# Editing a minibinder against a Flavobacteriales nicotinic acid mononucleotide adenyltransferase

Target: MRKIVLVLMMLFVGLVYSQEDKKVTYEQKGDLVQATYYYDNGQVEQQGFFKQEKLHGEWKYYNEEGKEIAVGSYNLGKKVGKWTFKNDDSTKEVEYLDGKVINVSEVANSGS

Starting binder, 68 residues: MSREERKKKYFEKIKELVKDMSEEDVELAREIGKEWGNPAFMRHFLEEDNPKKLLKLFIKDKKKQLAQ

The predicted pose of the binder on its target:
């Protein structure tokens, strides 16, 4: 059982590592730098800000079809507030207080 | 850090997460990964400062949903 979970996670880690070779652009916006990462097909993969070379502000994540699949915020490298993740049927909410996870919940997507 | 070193680092992190889990909890974790296996969700999880606590919270929420 545990070997099967490890194998699945190893395959998915390989997918995450392939993203490190993806195109990224940076744009200075005052004391923030906006970073945009792209899929090979040219669609935006993720976009957000850095401040003082740390993740900062709102970060959004998209699938290859351009649909938003996650959104959350950082404060100088620490995850803060509510992070949401979507699949076709539901939304997971992960809540942070000062970089520490404090709650997880899942709700069905609206509009069905 | 090379690509291979990063892969090894994430693999070791996953091994540590699951080593103390019951078979039931491992199966629930597997099903969560199957349902939510997109790059953003998995990256968020792998970059988490306290991934064991996050995984326990995912499993607790999954058990709550299944109990209804």

The site was mostly β-strand, with aromatic and aliphatic target residues such as Y61, I69, F85, Y96, V101 and V104 set among charged ones such as K79, K92 and E106. The binder met it mainly with helices 3 and 4 and the end of helix 2.

All structures and binding outcomes here were computed predictions, not experimental measurements. Each candidate was built on, and compared with, the baseline, meaning the best design up to that point.

## 1. F45I and D61E

With F45I and D61E, the candidate ranked lower. Binder F45 in helix 3 had no stable target contact, while D61 in helix 4 lay against target V104 and S105, near the like-charged E106. The variant could not be placed reliably, leaving the cause unclear.

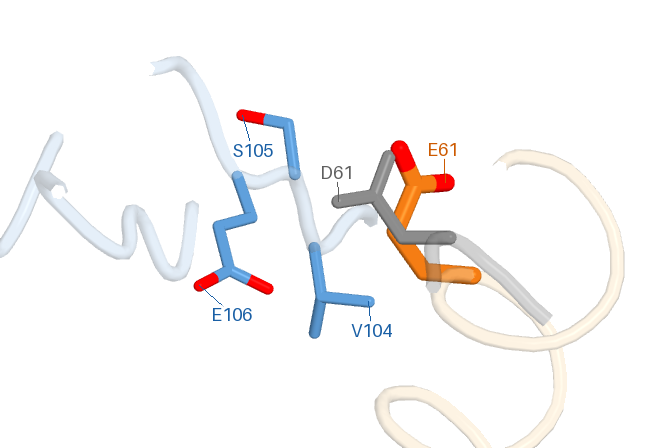
D61E beside target V104, S105 and E106, with the old side chain gray, the new one orange and target residues blue. Each close-up shows one of several predicted models, with close polar atoms joined by dashes; some don't hold up in repeat predictions, and the text doesn't count them.

## 2. G37A

G37A ranked far higher and became the baseline. Neither residue at this binder loop position touched the target consistently, but the pose shifted: binder W36 left target E106, and binder N38 left target I69. Alanine restricts the backbone more than glycine and may have steadied the loop, though the contacts did not explain the gain.

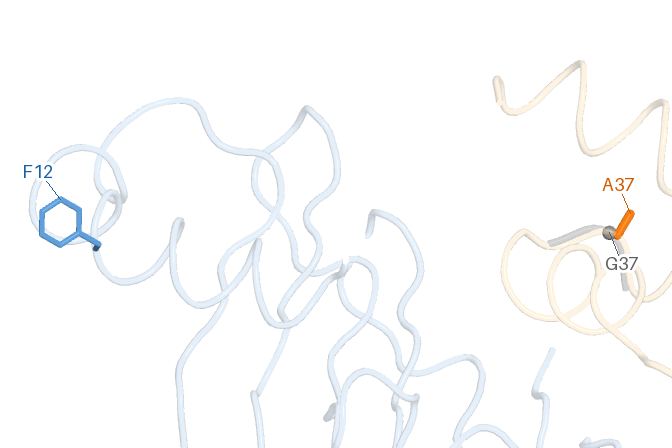
G37A with target F12.

## 3. E23P and P39E

E23P with P39E ranked higher, and both were carried forward. Binder position 23 in helix 2 stayed off the target. In helix 3, P39 had grazed target I69, whereas E39 sat near the like-charged target E45. Binder N38 gained a hydrogen bond to the target K86 backbone, while H44 and E48 each lost a polar link to target K79. Neither edit could be credited alone.

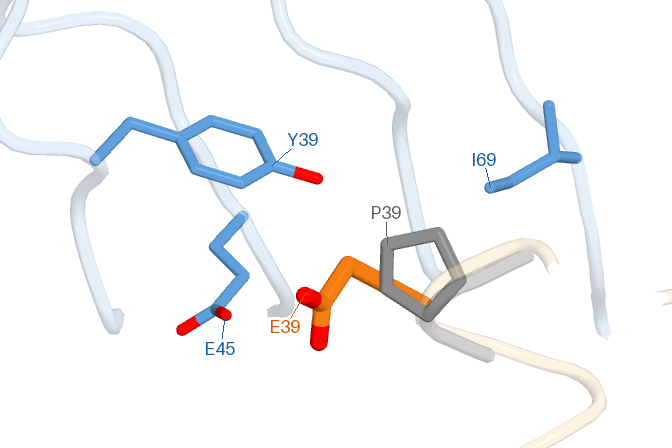
P39E with target Y39, E45 and I69.

## 4. L54K

L54K ranked far lower. The binder's helix 4 leucine had rested against target V94. Lysine hydrogen-bonded to target Y96 but approached the positive K79, and binder H44 lost its hold on Y96. A charge probably suited this hydrophobic patch poorly.

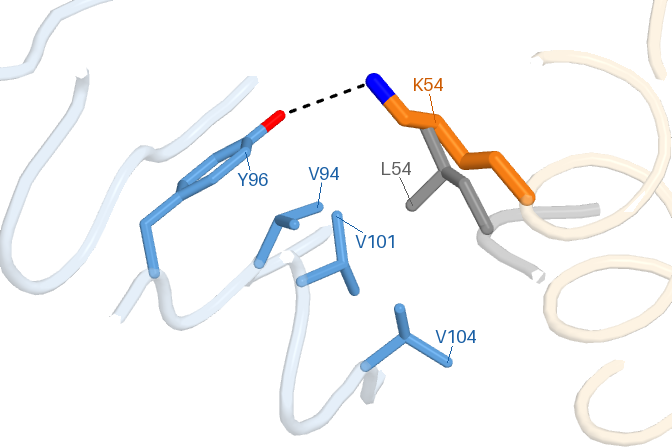
L54K among target V94, Y96, V101 and V104.

## 5. R3K and L57V

Combining R3K and L57V gave a much lower rank. Binder position 3 in helix 1 kept its salt bridge to target E64. In helix 4, L57 had covered target V101 and V104, but valine reached only V104. That lost packing was the likelier cause, although it was not tested separately.

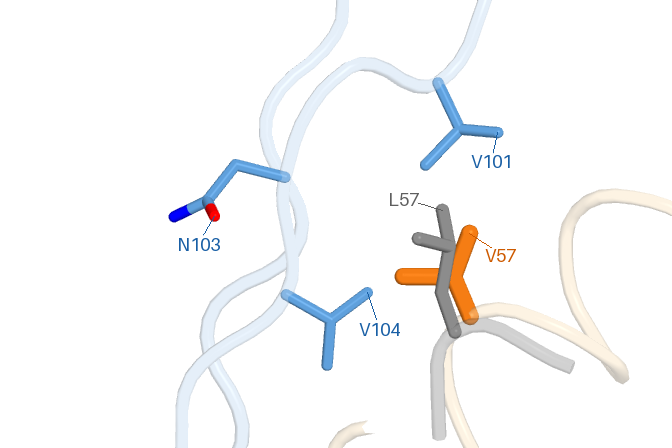
L57V facing target V101, N103 and V104.

## 6. R43Q and D61Y

The R43Q and D61Y candidate ranked far lower. In binder helix 3, glutamine gave up the salt bridge to target E45 and only brushed Q46. Tyrosine at 61 kept a hydrogen bond to the target E106 backbone and removed the charge repulsion, but lost V104. The ring may have fitted poorly, though either edit could have been responsible.

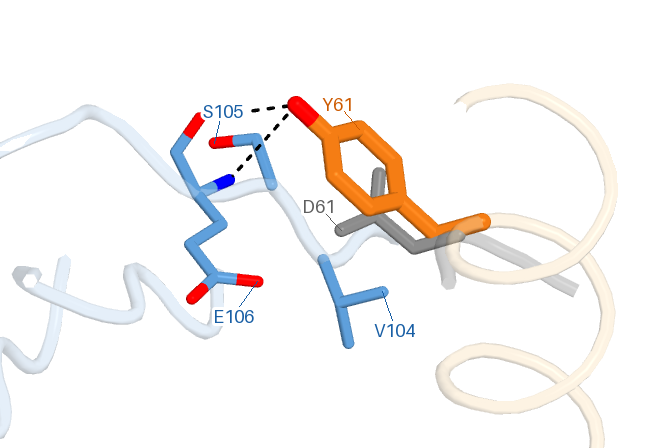
D61Y beside target V104, S105 and E106.

## 7. Q65N

Q65N left the rank about the same and was not kept. Near the end of binder helix 4, glutamine had only skimmed target E106, and the shorter asparagine hydrogen-bonded to its backbone. That bond apparently added little.

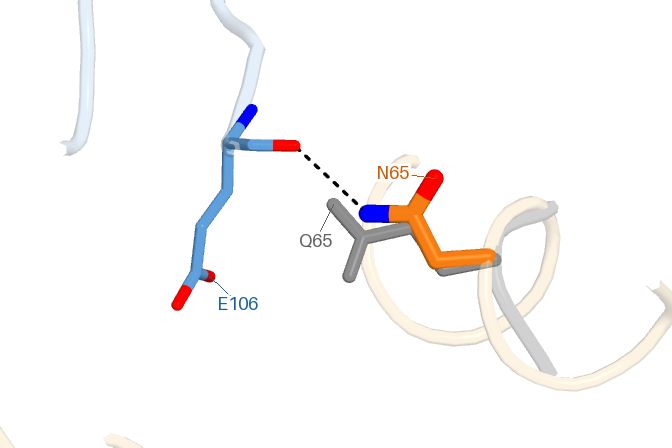
Q65N next to target E106.

## 8. R43N

R43N ranked roughly level with the baseline, which stayed in place. The binder lost its salt bridge to target E45, while its E47 picked up target Y74 and K79. Either the original bridge mattered little or the new contacts compensated.

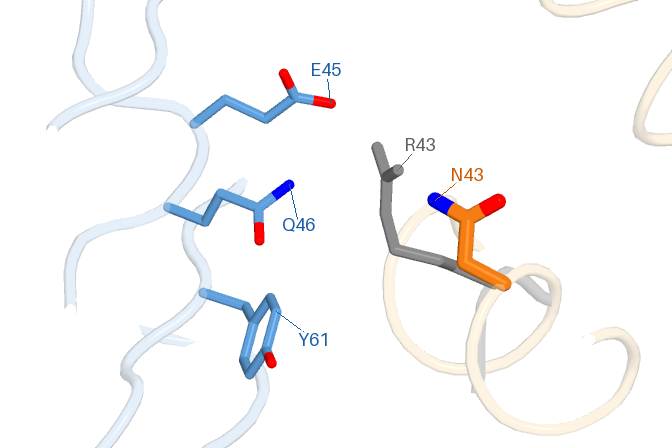
R43N near target E45, Q46 and Y61.

## 9. A40F and E48D

Together, A40F and E48D ranked much lower. Binder A40 in helix 3 had nestled against target Y61 and I69, and phenylalanine also reached E45. Binder loop residue D48 retained target Y96 and added a salt bridge to K79. However, binder N38 lost its bond to target K86, and R43 its bridge to E45, suggesting that the bulky ring disturbed its neighbors.

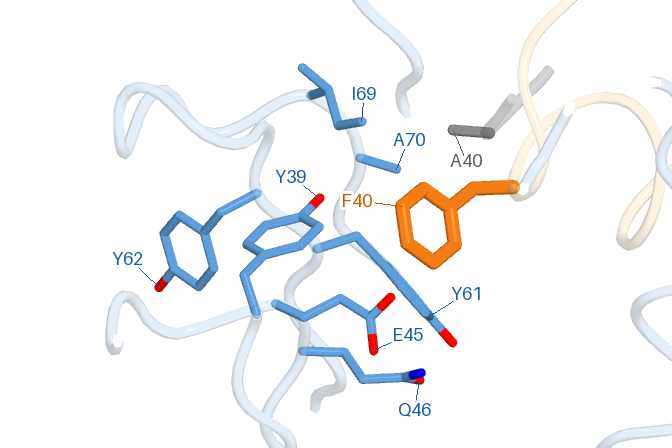
A40F among target E45, Y61, I69 and A70.

## 10. E39W

E39W sent the candidate far lower in rank. It removed the binder glutamate that sat near target E45, yet no dependable pose emerged. Any relief from repulsion was apparently outweighed, perhaps by tryptophan's bulk at the start of helix 3.

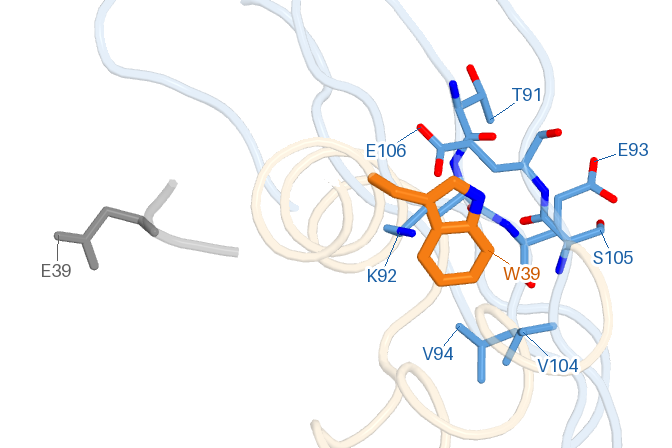
E39W laid onto the baseline's pose, with target K92, V94, V104 and E106.

## 11. F41V and R43M

F41V plus R43M made little difference to the rank, and neither was kept. In binder helix 3, valine held on to target F85 but lost K92, while methionine traded the bridge to target E45 for packing against Y61. Both looked tolerable, although their effects could have canceled.

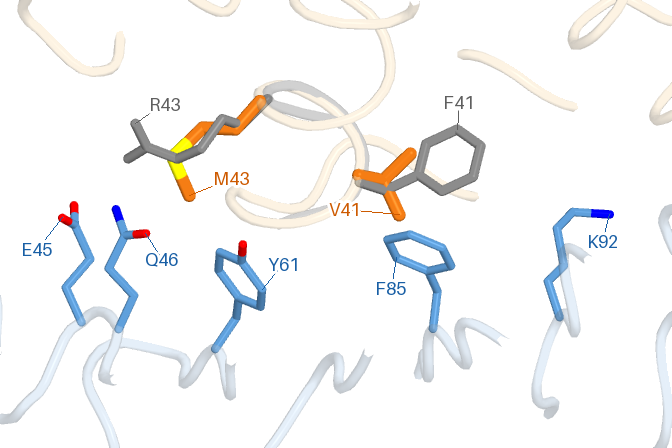
F41V and R43M with target E45, Y61, F85 and K92.

## 12. W36Y and N38G

A far lower rank followed W36Y and N38G. At the end of binder helix 2, W36 had spread across target F85, K86, N87, S90, T91 and K92. Tyrosine hydrogen-bonded to S90 and E106 but lay only against K92. Glycine lost binder N38's contacts with target I69 and K86. Both losses plausibly contributed.

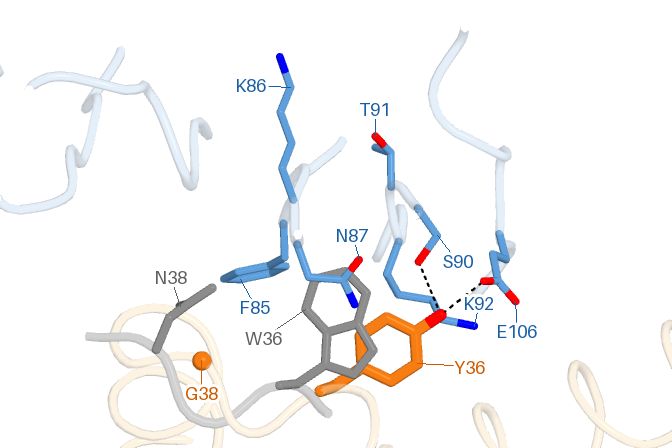
W36Y and N38G with target F85, K86, S90, K92 and E106.

## 13. N38Y

N38Y ranked lower. Tyrosine kept the binder loop's contacts with target I69 and K86, added a hydrogen bond to the I69 backbone and reached N87. Meanwhile, binder W36 lost target S90 and F41 lost K92. The contacts gave no clear explanation, but the loop may have preferred a compact side chain.

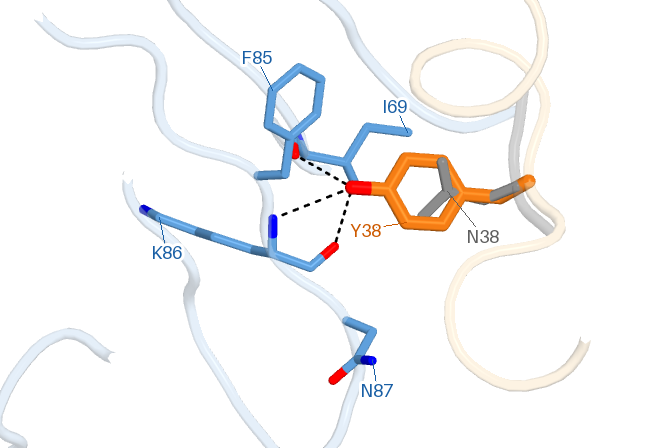
N38Y beside target I69, F85, K86 and N87.

## 14. V18A and E48D

V18A with E48D ranked higher, making this the new baseline. Binder position 18 in helix 1 had no lasting target contact either way. The shorter D48 kept the hydrogen bond to target Y96 without packing against it. Elsewhere, binder H44 gained target Y61, L54 gained V101 and L57 gained N103, while W36 lost S90 and F41 lost K92. Neither edit was isolated, but the result pointed further toward A40F as candidate 9's problem.

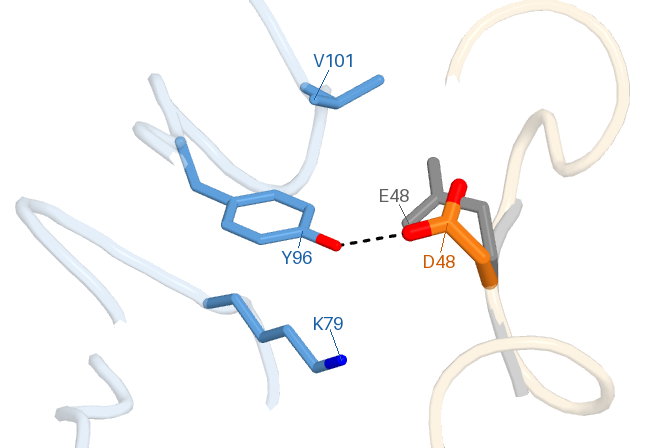
E48D with target K79, Y96 and V101.

## 15. N38W and R43N

The pairing of N38W and R43N ranked far lower. Tryptophan touched target I69 and F85 but lost the hydrogen bond to the K86 backbone, and asparagine dropped the bridge to target E45. Binder E35 also let go of target N87, and A40 of I69. Since R43N alone had been neutral on an earlier baseline, bulk at 38 was the stronger suspect.

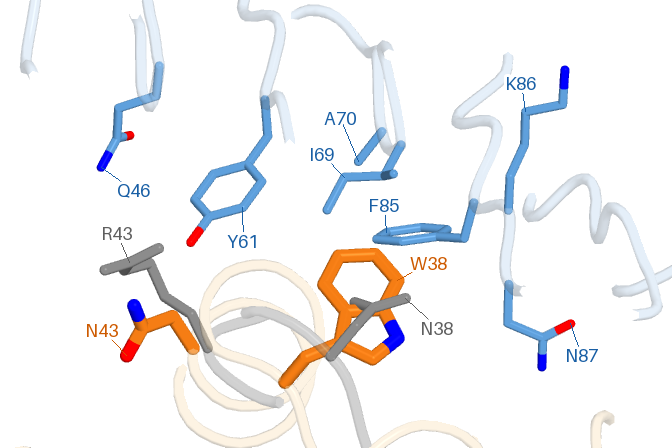
N38W and R43N with target Y61, I69, F85 and K86.

## 16. E35A and A40F

E35A and A40F ranked much lower. Binder E35 in helix 2 had made a backbone hydrogen bond to target N87, and A40 had sat against Y61 and I69. No reliable pose was found. Crowding at 40 would fit candidate 9 too, though A40F was never tried alone.

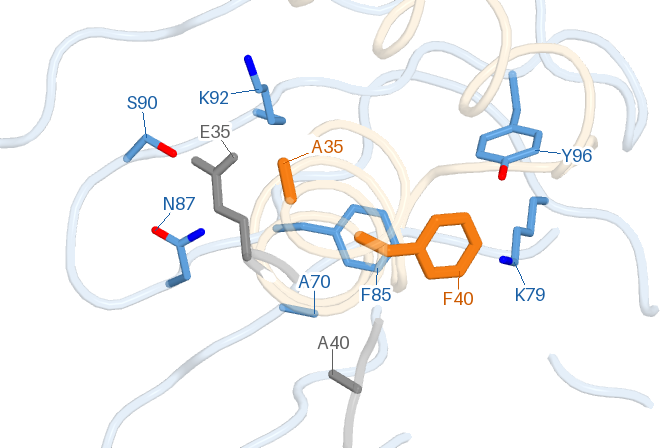
E35A and A40F laid onto the baseline's pose, with target A70, F85, N87 and K92.

## What the target wanted

Candidate 14 was the best overall, carrying V18A, E23P, G37A, P39E and E48D. It ranked far higher than the start, with a confidently predicted interface.

Final binder: MSREERKKKYFEKIKELAKDMSPEDVELAREIGKEWANEAFMRHFLEDDNPKKLLKLFIKDKKKQLAQ

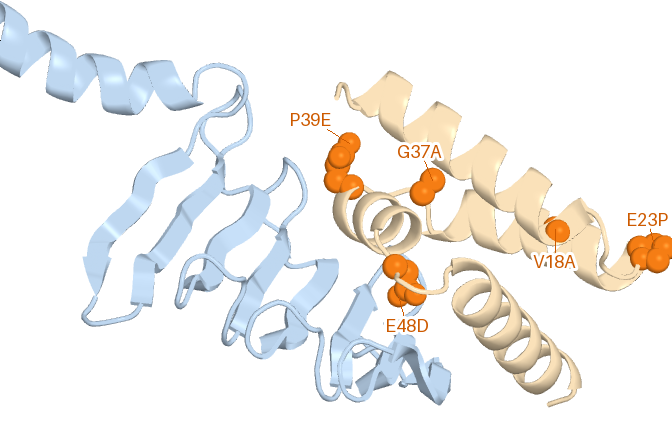
The final complex, with the target pale blue, the binder pale orange and side chains that differ from the start as orange spheres.

The predictions favored a broad aromatic at binder 36, against target F85–N87, T91 and K92, followed by alanine at 37, compact asparagine at 38 and a small residue at 40 against Y61 and I69. On helix 4, they favored leucines at 54 and 57 over the target's valines, and aspartate at 61 beside K92 and V104.

Binder H44 against target Y61, K79, W83 and F85, and F58 against K92, V94 and V104, also carried the modelled interface but were never edited. Aspartate at 48 supplied a hydrogen bond to target Y96. Positions 43 and 65, and possibly 41, were more forgiving.

The predictions argued against large rings at binder 38 and 39 and a positive charge at 54. Less certainly, since these edits came in pairs, they disfavored bulk at 40 or 61 and smaller side chains at 36 or 57.